A phenylalanine sits on a helix of the target, the beta domain region of a bacterial DNA polymerase, among leucine and valine side chains, with acidic residues nearby. The binder was a helical miniprotein of 69 residues. Every structure here, like every gain, loss or tie, was a computational estimate, not a measurement.

Target sequence: MAERKSTNKLSATKAKQDSLETMLQSLKESLPELQARYGVKSLGIFSSYVHGQQKKGSDLDLLVEFNEQAPVTLVGFVRLERELGKVVGRKVDLVERDTLKPVIGKRILEELIPV

Starting binder: DDYKYRVIKKVSKLIEEYEDSGNLSSEVISYISKLKEFRQKLMKSDDEDKILKKLDPLYRKVIKALKKQ

A model of the two together, with the target as the first chain:
Amino acid sequence: MAERKSTNKLSATKAKQDSLETMLQSLKESLPELQARYGVKSLGIFSSYVHGQQKKGSDLDLLVEFNEQAPVTLVGFVRLERELGKVVGRKVDLVERDTLKPVIGKRILEELIPV
Amino acid sequence: DDYKYRVIKKVSKLIEEYEDSGNLSSEVISYISKLKEFRQKLMKSDDEDKILKKLDPLYRKVIKALKKQ
Repeated sequence: MAERKSTNKLSATKAKQDSLETMLQSLKESLPELQARYGVKSLGIFSSYVHGQQKKGSDLDLLVEFNEQAPVTLVGFVRLERELGKVVGRKVDLVERDTLKPVIGKRILEELIPV
Repeated sequence: DDYKYRVIKKVSKLIEEYEDSGNLSSEVISYISKLKEFRQKLMKSDDEDKILKKLDPLYRKVIKALKKQ
């Protein structure tokens, strides 16, 4: 017997949770290729999606760290951001770990959902 | 095309994040000043690839210098 629960009974309530889970899964599936092409060390979700405060059309905030030897250019960085947007089906705001001030960086790392 | 706008946004965010900091080395302050100059050139230039080639090492030097502070 199929164990799949029907979301039609809770039609609107679960859409936000399922959307985050769907985006997370898509990111996990794409991550190995992106790591190879861009030298991504780690990737995580933070900000409004972590707190469940996202609105329809909200950007997805992603934190990236690159391997020390990765030859990341500004064009490469924004290309990666665009590719991540295609993976998740919405606009992505990609933030590099090393650009964060210490206090804000610690808060983001505490809430980060690792990909 | 639209990557120019995205690059300008990323450079601007970095500049804003650190411009008001009171603890930046003179080296970082100098690199930020050059980032502002090349950002303006990027907005006006038809030869975006030439400007981006100069902008990229400045951006990376700022990040590297901030990582050591």

The binder, the first baseline, faced this site with its first and third helices. Below, residues numbered 72 or higher belong to the target, and all others to the binder.

## Round 1: position 3

The edit p.Tyr3Leu was predicted to be neutral. In helix 1, tyrosine had rested against target Val78; leucine did likewise and also reached Arg79, while Glu17 lost its contacts with Lys101. The aromatic ring seemed dispensable, but the baseline stayed.

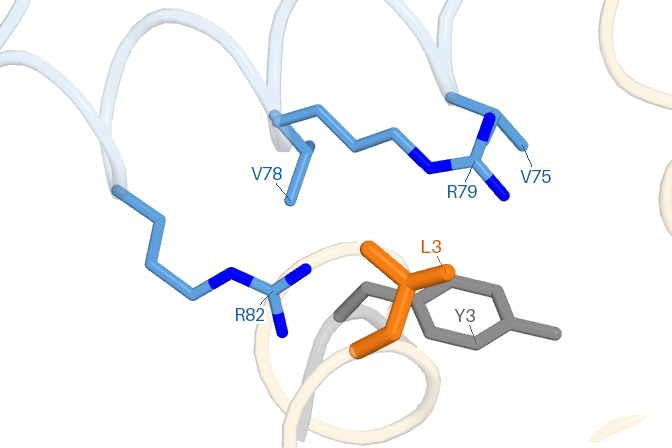
The edit p.Tyr3Leu near Val78 and Arg79, with the old side chain gray, the new one orange and target residues blue. Only one of the repeated predictions is pictured each time, with dashes for its possible hydrogen bonds; only those that persist from model to model count as bonds in the text.

## Round 2: position 17

With p.Glu17Met, the binder was predicted to bind better. Both side chains lay against target Lys101, and the backbone hydrogen bond to it persisted, so the contacts did not explain the gain. Methionine may have suited the lysine's hydrocarbon stem. This became the baseline.

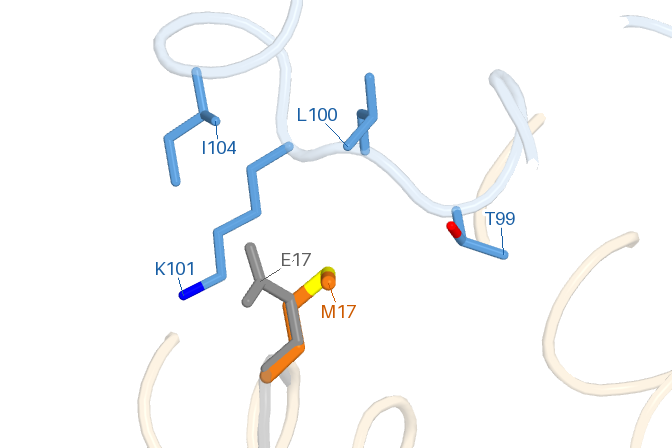
The edit p.Glu17Met beside Leu100 and Lys101.

## Round 3: positions 3 and 60

The pair p.Tyr3Lys/p.Arg60Leu was predicted to be tolerated. Lys3 only grazed Val75 and Val78, and Leu60, in helix 3, gave up arginine's hydrogen bond to the Val72 backbone. New contacts between Asp56 and Val75 perhaps compensated. Neither edit was kept.

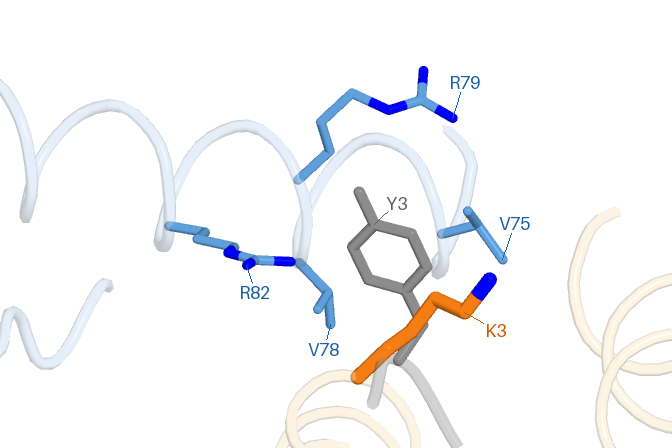
The edit p.Tyr3Lys near Val75 and Val78.

## Round 4: positions 18 and 21

After p.Tyr18Gln/p.Ser21Asp, the modelled interface was about as good as before. Glutamine lost tyrosine's hydrogen bond to the Thr99 backbone and its close fit against Lys101, while Asp21, in a binder loop, formed a salt bridge with that lysine. The changes may have cancelled, and the baseline stood.

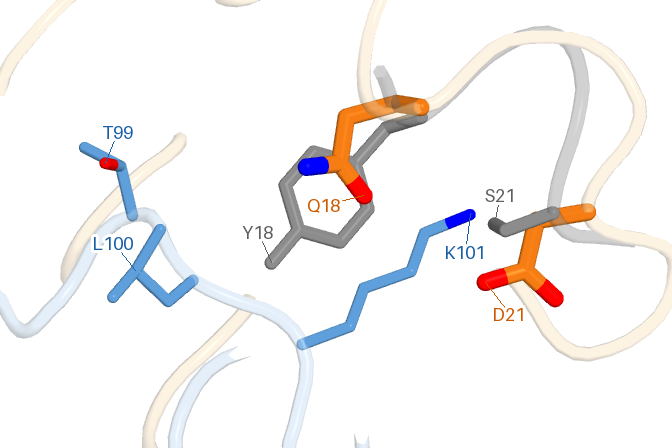
The edits p.Tyr18Gln/p.Ser21Asp beside Thr99 and Lys101.

## Round 5: positions 18 and 55

The combination p.Tyr18Phe/p.Leu55Arg was predicted to be severely damaging, and was dropped. No reliable binding arrangement emerged. Phenylalanine lacked the hydroxyl available for bonding to Thr99, and arginine put a charge where Leu55 had met the nonpolar Leu74. Either could have been responsible.

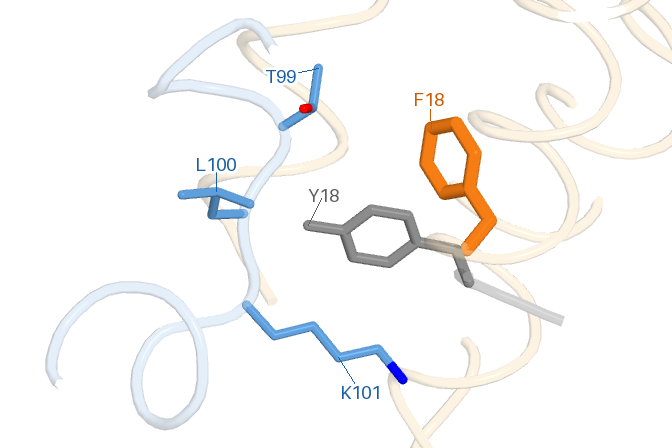
The edit p.Tyr18Phe near Thr99 and Lys101, with the variant laid onto the earlier design's pose.

## Round 6: positions 3 and 63

The modelled interface deteriorated with p.Tyr3Leu/p.Ile63Met. Leu3 kept Val78 but not Arg79, Met63 kept Thr99 but not Asp98, and Tyr18 lost its bond to Thr99. Since Leu3 alone had been neutral earlier, suspicion fell on the flexible methionine in helix 3. The baseline was unchanged.

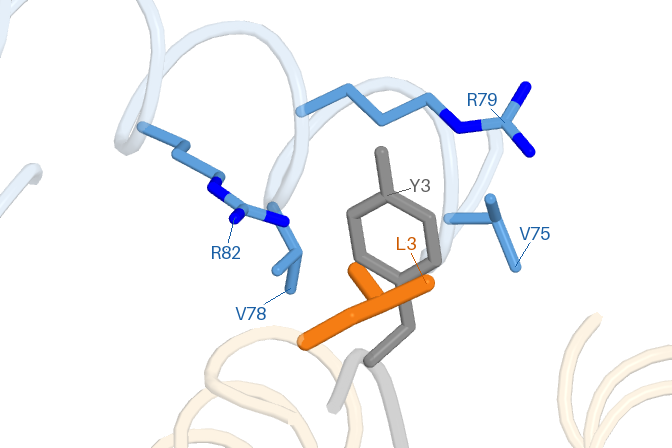
The edit p.Tyr3Leu near Val78 and Arg79.

## Round 7: positions 6 and 67

The pair p.Arg6Ala/p.Lys67Glu was computed to be neutral. Ala6 still touched Val78 but lost Arg82 and the salt bridge to Glu81. Glu67 replaced a salt bridge to Asp98 with like charges in proximity. These ion pairs apparently contributed little, perhaps because water competed for them. Neither edit was retained.

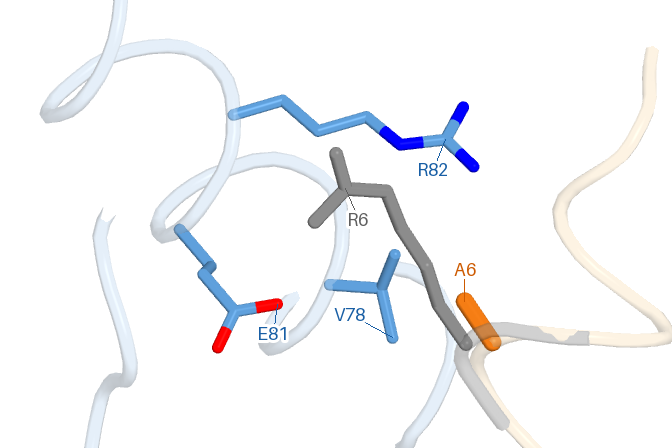
The edit p.Arg6Ala facing Val78, Glu81 and Arg82.

## Round 8: positions 10 and 21

With p.Lys10Arg/p.Ser21Ile, the design was predicted to bind worse. Lys10 had lain against Phe77, paired with Glu81 and Asp93, and hydrogen-bonded to the Leu94 backbone. Arginine kept Phe77 and met Leu74, but traded those polar partners for Glu96; its broad tip may have fitted poorly. Ile21 made no lasting contact. The variant was set aside.

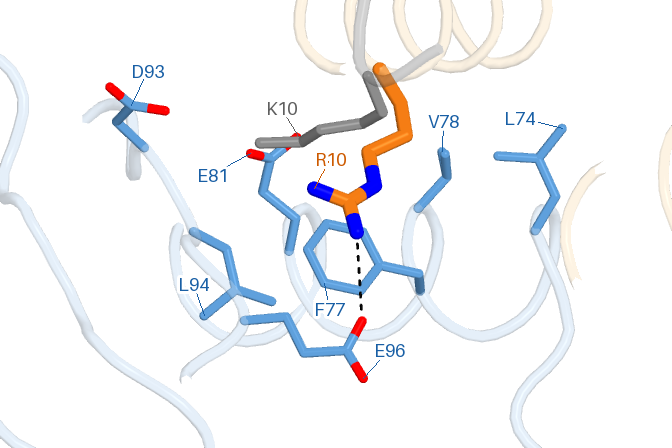
The edit p.Lys10Arg amid Phe77, Glu81, Asp93, Leu94 and Glu96.

## Round 9: positions 2 and 4

The edits p.Asp2Tyr/p.Lys4Arg were predicted to be highly advantageous. At the start of helix 1, aspartate had only brushed Arg82, whereas tyrosine lay against both Val78 and Arg82. Elsewhere, Arg6 gained Asp93, Met17 gained Leu100, and Tyr18 settled against Thr99. Position 4 made no stable contact before or after, so the ring's added surface was the likelier cause, though it was never tested alone. Both edits entered the baseline.

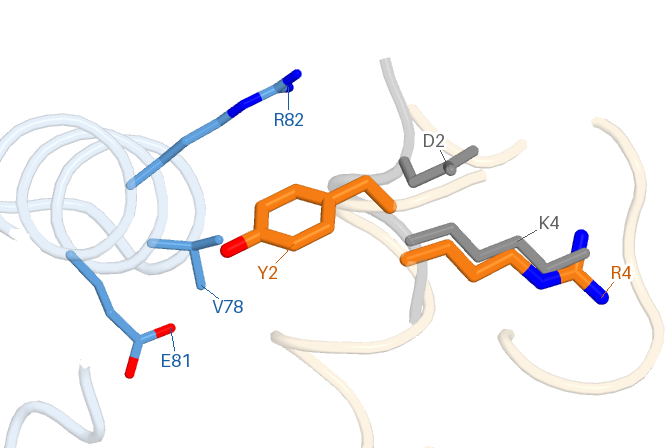
The edits p.Asp2Tyr/p.Lys4Arg, with target Val78, Glu81 and Arg82.

## Round 10: positions 3 and 56

The modelled interface improved with p.Tyr3Leu/p.Asp56Ser. Leu3 exchanged Arg79 for Val75 while keeping Val78, a nonpolar match. Ser56, in helix 3, left Thr73 but preserved the hydrogen bond to the Leu74 backbone. Tyr2 gained a hydrogen bond to Glu81, although some contacts with Leu74 and Val75 vanished elsewhere. Credit could not be divided, and both edits were carried forward.

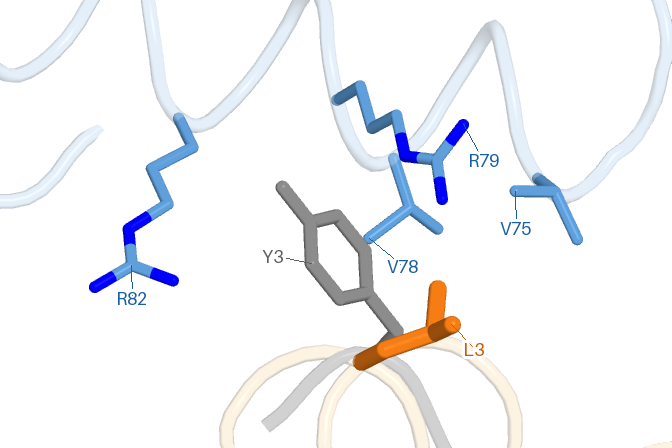
The edit p.Tyr3Leu beside Val75 and Val78.

## Round 11: positions 7 and 10

The pair p.Val7Met/p.Lys10Phe was computed to be strongly unfavorable, and was discarded. The binder could not be placed with confidence. Methionine may have crowded Leu74, which valine had touched, and phenylalanine could not supply lysine's polar bonds, but the effects were inseparable.

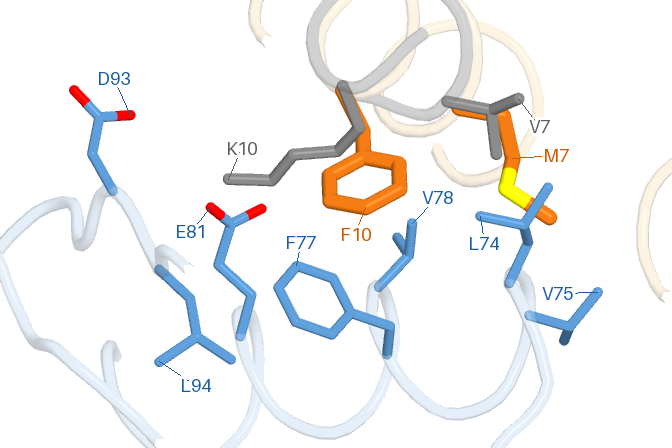
The edits p.Val7Met/p.Lys10Phe near Leu74, Phe77, Glu81 and Asp93.

## Round 12: positions 56 and 63

With p.Ser56Asn/p.Ile63Met, the binder was predicted to bind far worse. Asn56 touched Thr73 and Val75, and its hydrogen bond moved from the Leu74 backbone to that of Val75. Met63 added Glu96 to its neighbors. Meanwhile Tyr2 lost Val78 and Glu81, and Met17 its side-on contact with Lys101, suggesting that longer side chains on helix 3 had shifted helix 1. The baseline held.

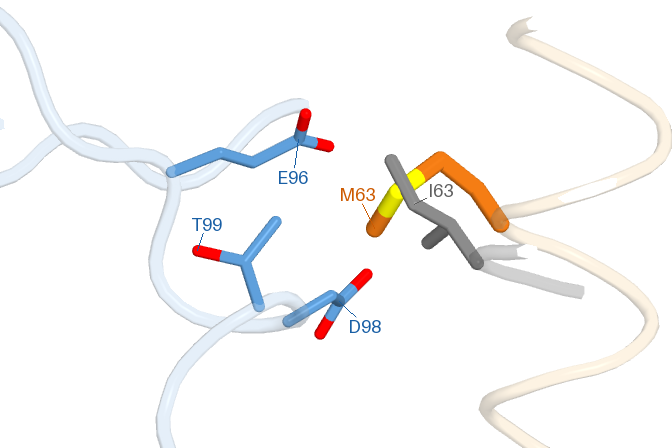
The edit p.Ile63Met beside Glu96, Asp98 and Thr99.

## Round 13: positions 10 and 21

The combination p.Lys10Phe/p.Ser21Asp was predicted to be tolerated. Phe10 lost lysine's salt bridges and backbone bond but nestled against Phe77, Val78 and Glu81. Asp21 replaced serine's hydrogen bond to Lys101 with a salt bridge, possibly offsetting that loss. The pair was not adopted.

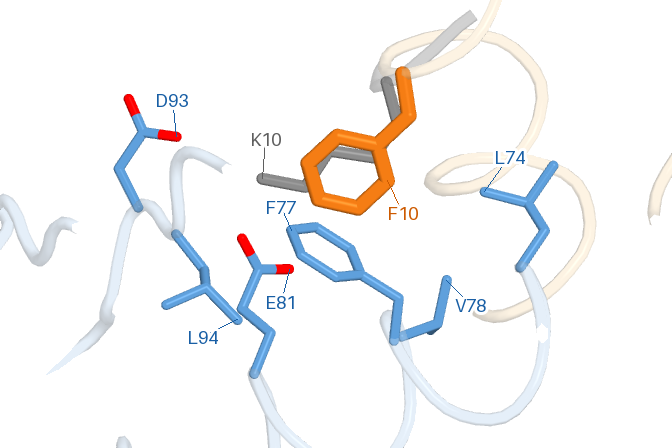
The edit p.Lys10Phe near Phe77, Val78 and Glu81.

## Round 14: positions 9 and 56

The edits p.Lys9Tyr/p.Ser56Asn were predicted to be deleterious. Tyr9 merely skimmed Asp93, from a position that had lacked a steady partner. Asn56 touched Thr73 and Leu74 and bonded to the backbones of Leu74 and Val75. These added contacts did not explain the decline, though asparagine had also featured in round 12. The baseline remained.

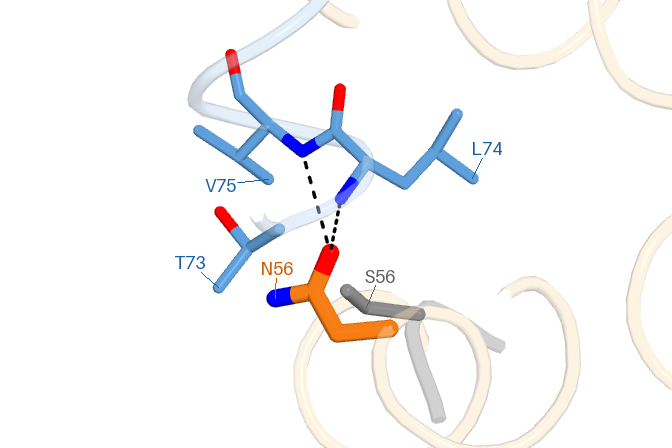
The edit p.Ser56Asn beside Thr73, Leu74 and Val75.

## Round 15: positions 10 and 27

The modelled interface deteriorated sharply with p.Lys10Phe/p.Glu27Asp. Phe10 made the same contacts as in round 13, and position 27, in helix 2, stayed clear of the target. This time Tyr18 lost Thr99, and Met17 lay against Thr99 instead of Lys101. The cost of Phe10 therefore seemed to depend on its companion edit. Neither edit was kept.

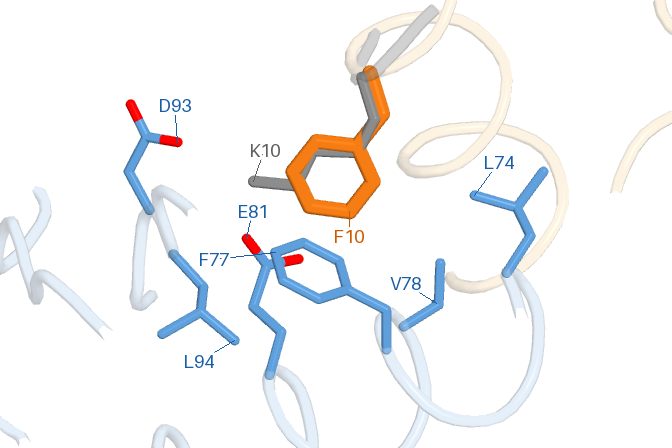
The edit p.Lys10Phe amid Phe77, Val78, Glu81 and Asp93.

## Round 16: position 60

The single edit p.Arg60Ala was predicted to be highly damaging, and was rejected. In this baseline, Arg60 had formed a salt bridge with Glu96. Alanine had no lasting contact, and Ile63 also lost Asp98. Leucine had been tolerated in round 3, before that bridge was present, so the loss may have reflected side-chain size or the changed setting as well as charge.

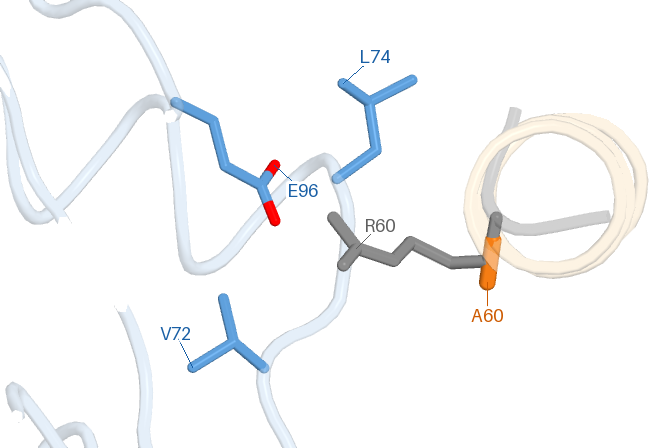
The edit p.Arg60Ala near Val72, Leu74 and Glu96.

## What the predictions favored

The best design came from round 10 and carried p.Asp2Tyr/p.Tyr3Leu/p.Lys4Arg/p.Glu17Met/p.Asp56Ser. It was predicted to bind far better than the start, with a confidently modelled interface.

Final binder: DYLRYRVIKKVSKLIEMYEDSGNLSSEVISYISKLKEFRQKLMKSDDEDKILKKLSPLYRKVIKALKKQ

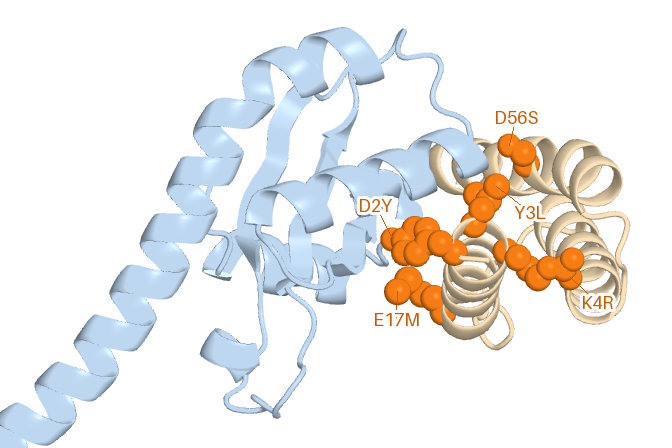
The final complex, with the target pale blue, the binder pale orange and side chains that differ from the start as orange spheres.

The predictions favored covering the target's helix with nonpolar surface: an aromatic ring at binder position 2 for Val78 and Arg82, leucine at 3 for Val75 and Val78, and Val7 and Tyr59 for Leu74. Lysine was the safest choice at 10, lying against Phe77 while reaching Glu81, Asp93 and the Leu94 backbone. Around target Thr99 to Lys101, the models favored methionine at 17 and retained Tyr18 for its backbone hydrogen bonds.

On helix 3, they favored a small hydrogen-bonding residue at 56, arginine at 60 opposite Glu96, and isoleucine at 63. The salt bridges from positions 6 and 67 appeared expendable when tested. Alanine at 60 was the clearest thing to avoid. Paired edits also cautioned against asparagine at 56, methionine at 7 or 63, arginine at 10 or 55, and phenylalanine at 18 or, in most pairings, at 10.